Target, a PadR N-terminal domain-containing transcription regulator from the Terrabacteria group: MNLSTLMILGLLASHGPSHGHQLRRTAEQTDVGKWGGVNVGALYRELGQLEKEGLIEPLRTEQVGKRPERTVYSITEAGRQEFGRLREQAIGELHFGVDPFQVALLFGRTEDRAELQRLLDKRKQVIEATIGYIKAESAELEEAQRIGPLDVALFRRRIMQLETELSWHSELDRLLNPSA

Starting binder, a 126-residue nanobody: QVQLQESGGGLVQAGGSLRLSCAASGRTSSIRATGWYRQAPGKEREFVATILRSGGARYADSVKGRFTISRDNAKNTVYLQMNSLKPEDTAVYYCAALPIEPDPDNPDGIVTGLYWGQGTQVTVSS

Computed backbone of the complex, before any changes:
Amino acid sequence: MNLSTLMILGLLASHGPSHGHQLRRTAEQTDVGKWGGVNVGALYRELGQLEKEGLIEPLRTEQVGKRPERTVYSITEAGRQEFGRLREQAIGELHFGVDPFQVALLFGRTEDRAELQRLLDKRKQVIEATIGYIKAESAELEEAQRIGPLDVALFRRRIMQLETELSWHSELDRLLNPSA
Amino acid sequence: QVQLQESGGGLVQAGGSLRLSCAASGRTSSIRATGWYRQAPGKEREFVATILRSGGARYADSVKGRFTISRDNAKNTVYLQMNSLKPEDTAVYYCAALPIEPDPDNPDGIVTGLYWGQGTQVTVSS
Repeated sequence: MNLSTLMILGLLASHGPSHGHQLRRTAEQTDVGKWGGVNVGALYRELGQLEKEGLIEPLRTEQVGKRPERTVYSITEAGRQEFGRLREQAIGELHFGVDPFQVALLFGRTEDRAELQRLLDKRKQVIEATIGYIKAESAELEEAQRIGPLDVALFRRRIMQLETELSWHSELDRLLNPSA
Repeated sequence: QVQLQESGGGLVQAGGSLRLSCAASGRTSSIRATGWYRQAPGKEREFVATILRSGGARYADSVKGRFTISRDNAKNTVYLQMNSLKPEDTAVYYCAALPIEPDPDNPDGIVTGLYWGQGTQVTVSS
């Protein structure tokens, strides 16, 4: 699945004609653009390919002040059909992500149980701080009205995933210390 | 590779004020959030406040209205102004910085760890 294609077509379908800078700014504020595997920096390169494929088209060129001219893109009917296909596919699939931590835990051998516990405690601290960061970031974006209700829901989903990871750490601690 | 140095702790009477500082050095450009945590004797370390690079701040309920976190980007320093101090605020206060770094599989960044300072003691006498 090309997530940049799905993201660009979705933004144009929902927000209307936009230029690359607007698309990038919108994507950067979302959980998906931050953590969801969408390469926000590559969105400019994808616009050219989507135009070549007939999924988007230049609508007009605009210039603001002394900045370079910007092309405003619009989604085509073919682009809307492709977005619908990709969206249906993405919703219908269950994906499992890459997780270096699980490989490290499974095949990581440490003869020092205190060292393993120290590393696990550090990971919990990172998770807790990251939850705090995401709560602050999403609240700021919502207060500024830069994100919509589904963006808020996805940030909340990320927080819930991290909170579940902390709960799982408690289970792991009990597994590693069964008499406690 | 970020080093954090806390300062500004000390002894103060209940109702008093202190201002803590957290000076960052090294590769500070990766830091997206800086926070304060505290640990009282025999208790777990707890969250106090965090400030985003943008200046947005979040506080623990126990300190809202009494503590203010702020930053001076030119000095790479984060401050915690603590007013109306109570004996319950007695703890070692730690500064922590959360980096987000580029990664080949995540070009917009991953959280690579958490940098901690050495702590500064705050003691509030009754």

The site combines two parts of the target: a helical face from Gln125 to Glu140, including Tyr133, and a helix end and loop around Trp35. Numbering is sequential along each chain and follows no antibody scheme. Every structure and binding change here comes from a computational model, and none is measured. Each mutant is compared with its parent, the best design so far.

## Mutant 1: A33Y

Problem: Would ordering A33Y, in CDR1, give us a better predicted binder?

Solution: Yes, a better one is predicted, and it becomes the parent. Ala33 touches only the target's Tyr133, whereas tyrosine also covers Gly132, where the missing side chain may leave room for a ring. Elsewhere, the binder gains packing against Glu140 and Val126, loses it at Asn39, and meets Trp35 with Ile110 in place of Val111, so the benefit may not be local.

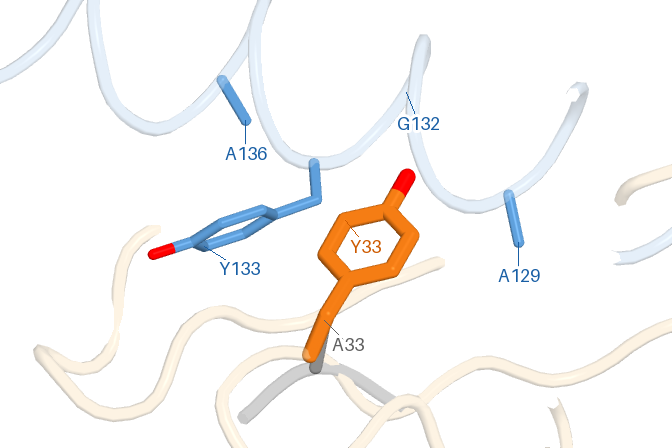
A33Y, with the old side chain gray, the new one orange, and target residues, including Gly132 and Tyr133, blue. Dashes in these pictures mark polar contacts in a single prediction; some don't hold up in repeat predictions, and the text doesn't count them.

## Mutant 2: D108N

Problem: Should we prioritize D108N, in CDR3?

Solution: There is no particular reason to, since predicted binding is about unchanged. The parent stays. Asp108 shares a backbone-to-backbone hydrogen bond with the target's Gly37, which asparagine only grazes. Neither that bond nor the charge appears essential.

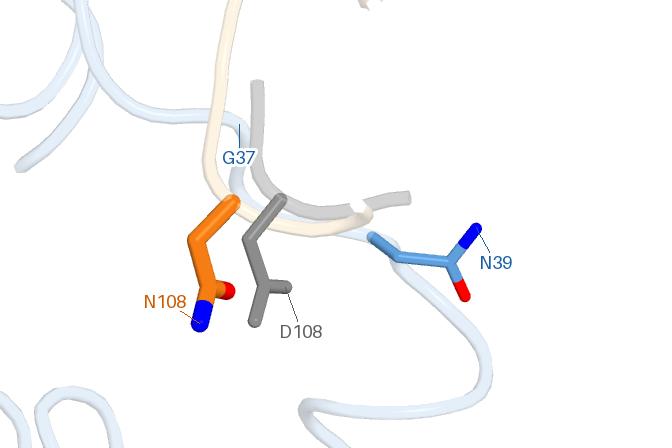
D108N beside the target's Gly37 and Asn39.

## Mutant 3: Y33L

Problem: Does Y33L bring stronger predicted binding?

Solution: No, it roughly matches the parent in the model, and Tyr33 stays. Leucine keeps the contact with the target's Tyr133 but gives up Gly132. Hydrophobic bulk therefore seems to serve about as well as a ring.

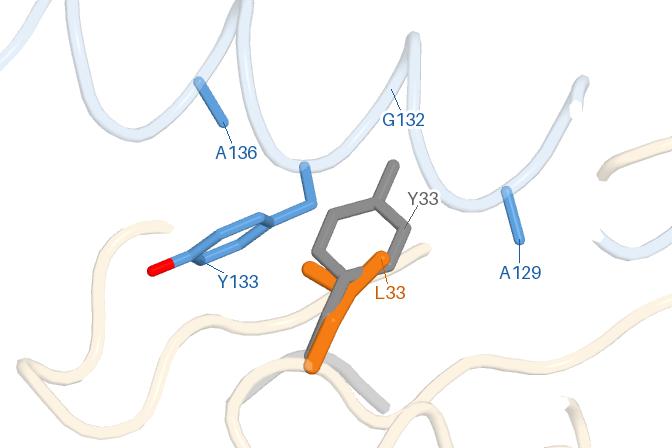
Y33L beside the target's Gly132 and Tyr133.

## Mutant 4: L52N

Problem: Would L52N, in CDR2, be expected to make a better binder?

Solution: No, a far worse one is predicted. Leu52 lies against the target's Tyr133, Ala136, Glu137 and Glu140, and with asparagine the model finds no reliable placement for the binder. The side chains are similar in size, so the likely cost is burying a polar amide.

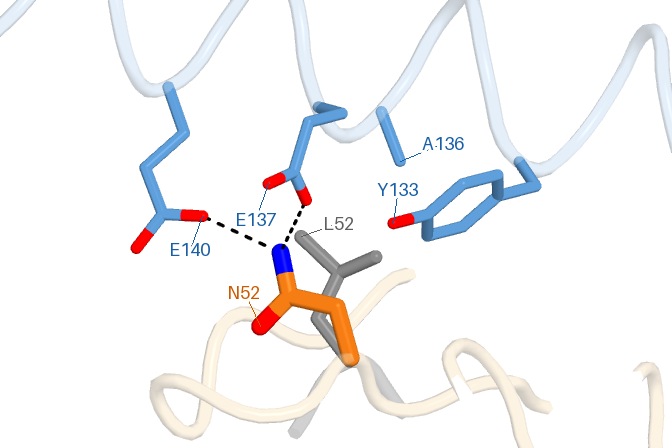
L52N among the target's Tyr133, Ala136, Glu137 and Glu140.

## Mutant 5: P107G

Problem: Does P107G, in CDR3, deserve priority?

Solution: Yes, predicted binding rises, and the parent now carries A33Y/P107G. Proline only brushes the target's Asn39, and glycine makes no lasting contact, so the effect is probably indirect. A more flexible loop may settle better: the binder's Val111 now meets the target's Trp35 and Val126, Ile110 leaves Trp35, and Asp108 gains a hydrogen bond to the backbone of Gly37.

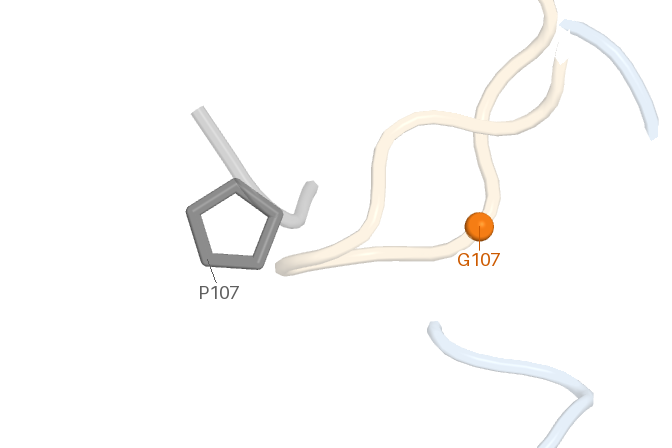
P107G, with the old binder laid onto the new pose and no target residue close enough to draw.

## Mutant 6: R58H

Problem: Does R58H, in CDR2, strengthen modelled binding?

Solution: No, modelled binding weakens. Arginine and histidine both rest on the target's Ala136, so the contacts do not explain the loss.

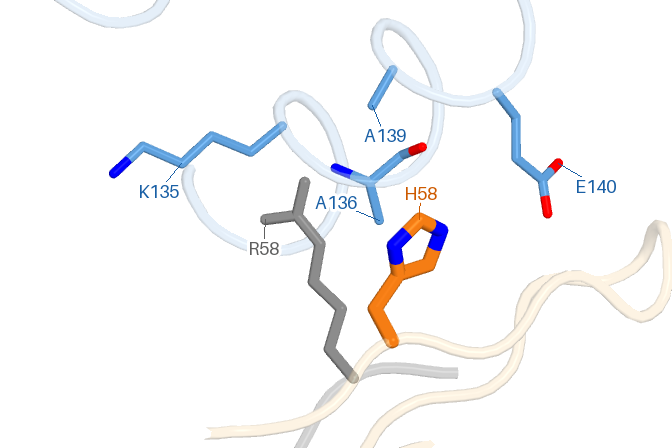
R58H near the target's Lys135, Ala136 and Ala139.

## Mutant 7: L114I

Problem: Would ordering L114I, in CDR3, get us a better predicted binder?

Solution: No, the prediction is worse. Leucine touches the target's Gln125 and Ala129, while isoleucine keeps Gln125 and trades Ala129 for Val126. The two are isomers, which suggests that the position of the branch matters against this helix.

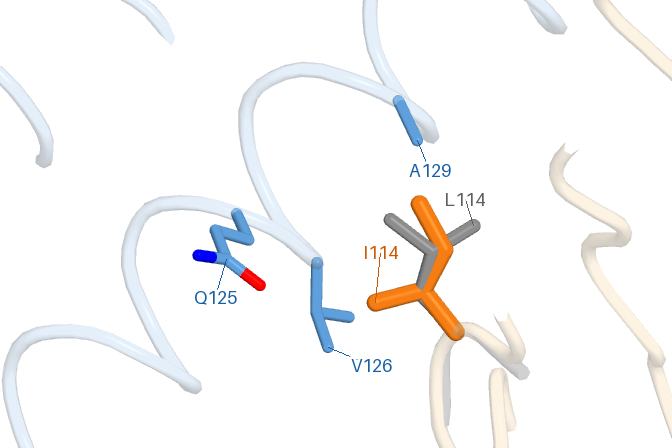
L114I beside the target's Gln125, Val126 and Ala129.

## Mutant 8: R32K/Y33G/R58N

Problem: Should we prioritize R32K/Y33G/R58N, spanning CDR1 and CDR2?

Solution: No, predicted binding falls sharply, and no convincing complex emerges. In the parent, Arg32 and Tyr33 both press on the target's Tyr133, and Arg58 on Ala136. All three replacements are smaller and may strip away packing, but we cannot assign the blame to one.

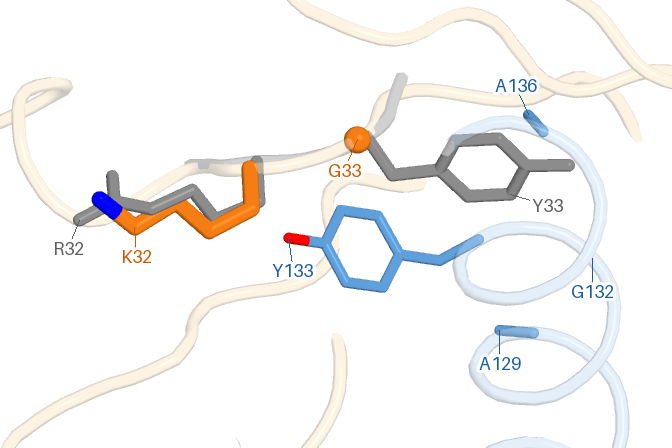
The R32K and Y33G substitutions near the target's Gly132 and Tyr133.

## Mutant 9: Y33H/R58Y/I100N

Problem: Does Y33H/R58Y/I100N, touching all three CDRs, tighten predicted binding?

Solution: No, predicted binding weakens greatly, and the binder's placement becomes uncertain. The parent's Ile100 bridges the target's Trp35 and Tyr133, a job poorly suited to polar asparagine. That is only a possible cause, since Tyr33, hydrogen-bonded to the target's Gly132 backbone, and Arg58 change too.

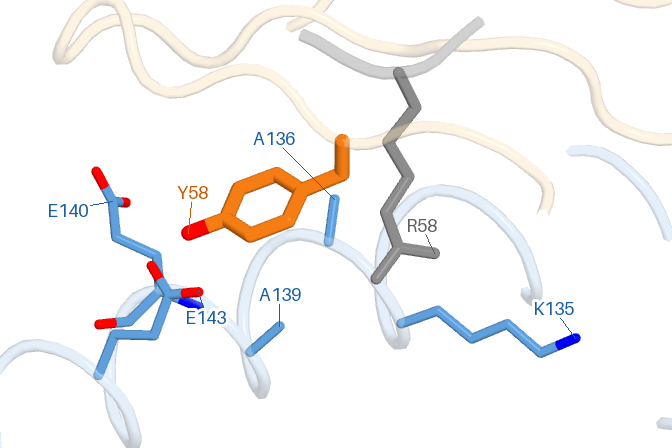
The R58Y substitution near the target's Lys135, Ala136 and Ala139.

## Mutant 10: Y33M/L52H/R58A

Problem: Would Y33M/L52H/R58A give a better binder in the model?

Solution: No, it gives a far worse one, which the model cannot dock with confidence. The three original residues cover the target helix from Gly132 to Glu140. L52N makes polar histidine at 52 a suspect, but this mutant does not isolate it.

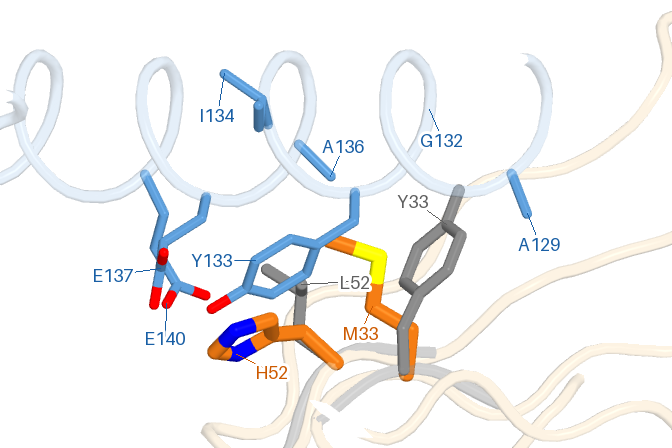
Y33M and L52H, with the mutant laid onto the parent's pose, near the target's Gly132, Tyr133, Ala136 and Glu137.

## Mutant 11: L98S

Problem: Should L98S, in CDR3, be among the first we make?

Solution: No, expected binding drops steeply. Leu98 sits against the target's Ala129 and Tyr133, and with serine no trustworthy pose remains. A short, polar side chain probably leaves this hydrophobic patch unfilled.

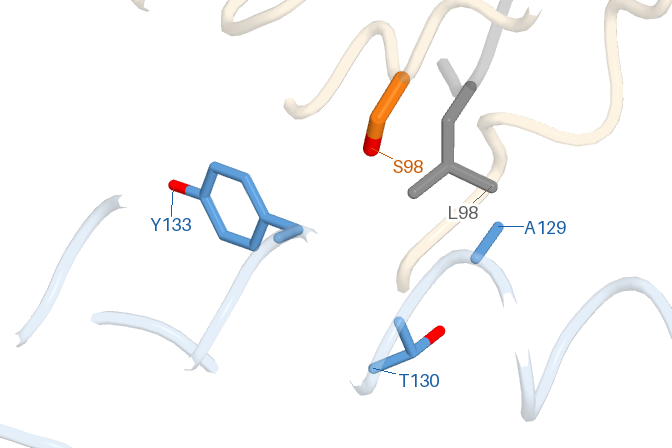
L98S beside the target's Ala129, Thr130 and Tyr133.

## Mutant 12: R32F

Problem: Does R32F, in CDR1, bring stronger computed binding?

Solution: No, computed binding is much weaker. Phenylalanine touches the target's Tyr133 as arginine does, but the binder shifts. Its Leu98 and Ile100 lose Tyr133, and its Tyr33 no longer lies against Gly132. A new hydrogen bond from Ser54 to the target's Glu137 apparently cannot repay that lost packing.

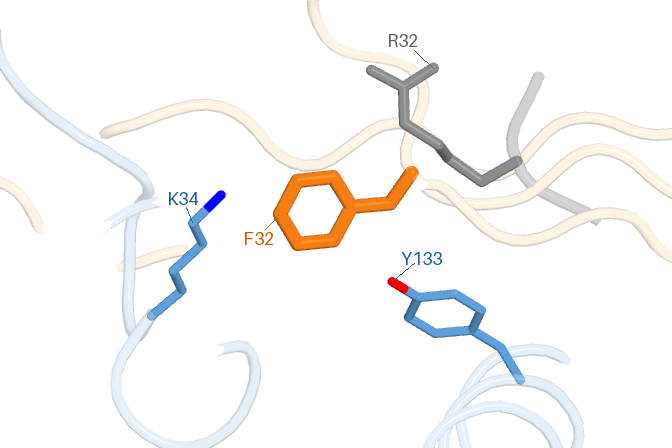
R32F near the target's Lys34 and Tyr133.

## Mutant 13: L98M

Problem: Would ordering L98M improve our predicted binder?

Solution: No, a worse binder is predicted. Methionine retains the target's Ala129 and Tyr133 and adds Thr130, so an extra contact is no guarantee of improvement. Leucine's branched, less flexible shape may fit better.

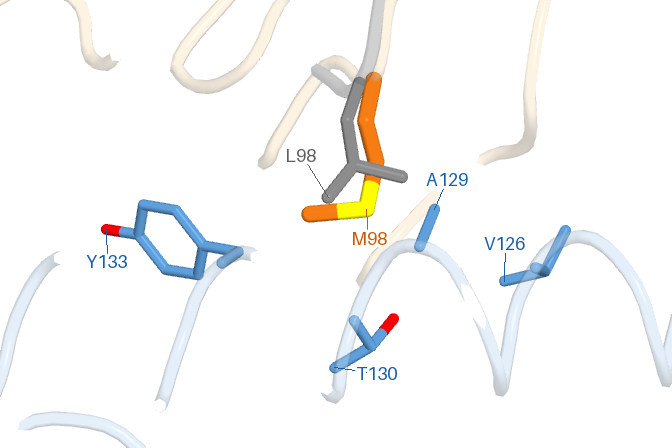
L98M beside the target's Ala129, Thr130 and Tyr133.

## Mutant 14: R58F

Problem: Is R58F worth prioritizing?

Solution: No, predicted binding falls. Phenylalanine keeps arginine's contact with the target's Ala136 and extends to Ala139, which leaves the loss unexplained. An aromatic ring alone is evidently not enough here.

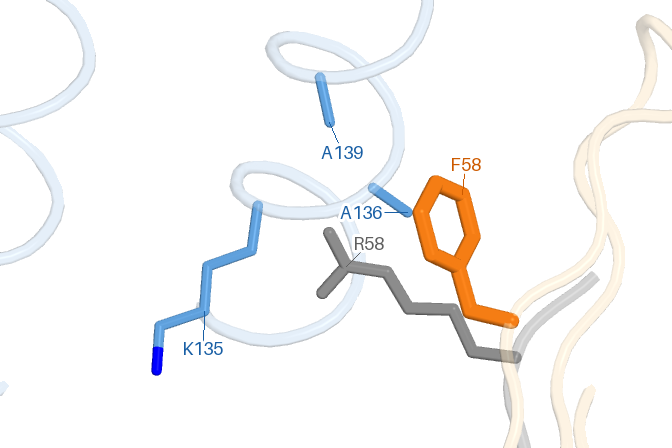
R58F beside the target's Lys135, Ala136 and Ala139.

## Mutant 15: Y33A/R58W/D108N

Problem: Does Y33A/R58W/D108N strengthen predicted binding?

Solution: Yes, stronger binding is predicted, and this becomes the parent. Trp58 spreads across the target's Lys135, Ala136 and Ala139, where arginine meets only Ala136. Asn108 hydrogen-bonds to the backbone of the target's Trp35, replacing aspartate's bond to Gly37. Ala33 keeps Tyr133 but releases Gly132, which the binder's Thr50 now touches, and framework Trp116 gains packing against the target's Gln125.

Tryptophan's broad, uncharged surface is a tempting explanation, since earlier comparisons find D108N neutral and favor tyrosine over alanine at 33. But those involve other parents, and R58W is never tested alone, so the credit belongs to the combination.

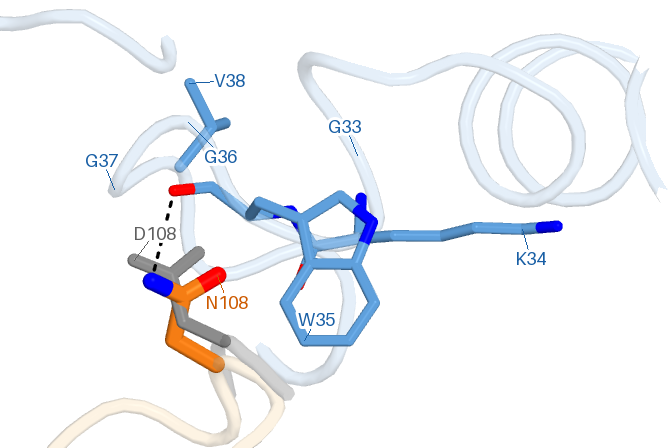
The D108N substitution near the target's Lys34, Trp35 and Gly37.

## Mutant 16: L52V

Problem: Would L52V give us a better predicted binder?

Solution: No, a roughly equivalent one is predicted, and Leu52 stays. Valine preserves the contacts with the target's Tyr133, Ala136 and Glu137, although the binder's Asn108 loses its hydrogen bond to Trp35. Set beside L52N, this suggests that hydrophobicity matters more here than length.

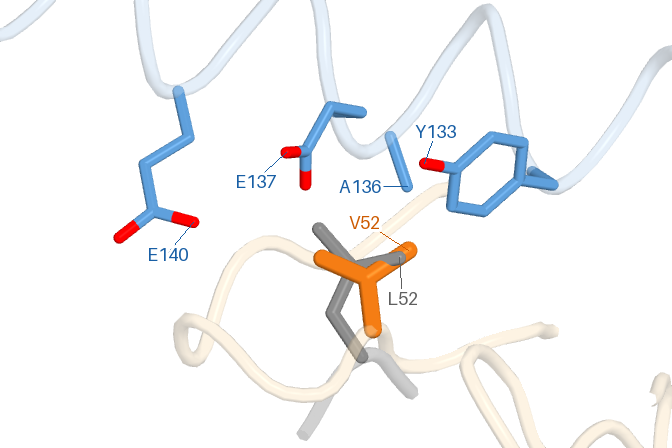
L52V among the target's Tyr133, Ala136 and Glu137.

## What the target wants

The best design is mutant 15, which differs from the start by R58W/P107G/D108N and is predicted to bind far better: QVQLQESGGGLVQAGGSLRLSCAASGRTSSIRATGWYRQAPGKEREFVATILRSGGAWYADSVKGRFTISRDNAKNTVYLQMNSLKPEDTAVYYCAALPIEPDPDNGNGIVTGLYWGQGTQVTVSS

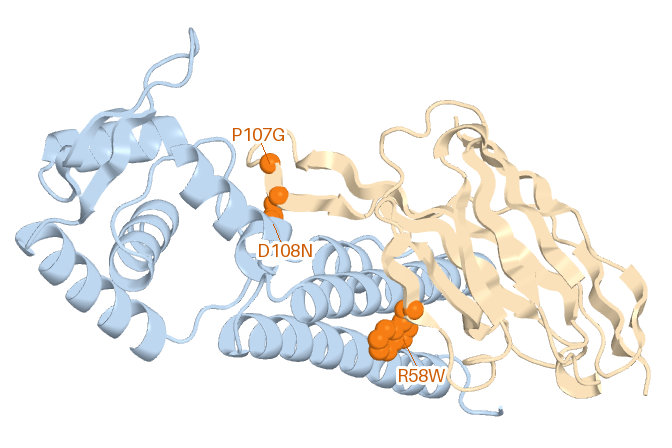
The final complex, with the target pale blue, the binder pale orange, and side chains that differ from the start as orange spheres.

The predictions favor hydrophobic packing around the target's Tyr133: leucine or valine at binder position 52, leucine at 98, and probably isoleucine at 100, which also reaches Trp35. They prefer arginine to phenylalanine at 32, and leucine to isoleucine at 114. The binder's Ser54 and Gly56 supply hydrogen bonds to the target's Glu140, though neither is varied.

The model also favors glycine over proline at 107, and tryptophan at 58 together with Ala33 and Asn108. With arginine at 58, tyrosine or leucine suits position 33. It disfavors small polar residues at 52 and 98, methionine at 98, and histidine or phenylalanine as lone substitutions at 58.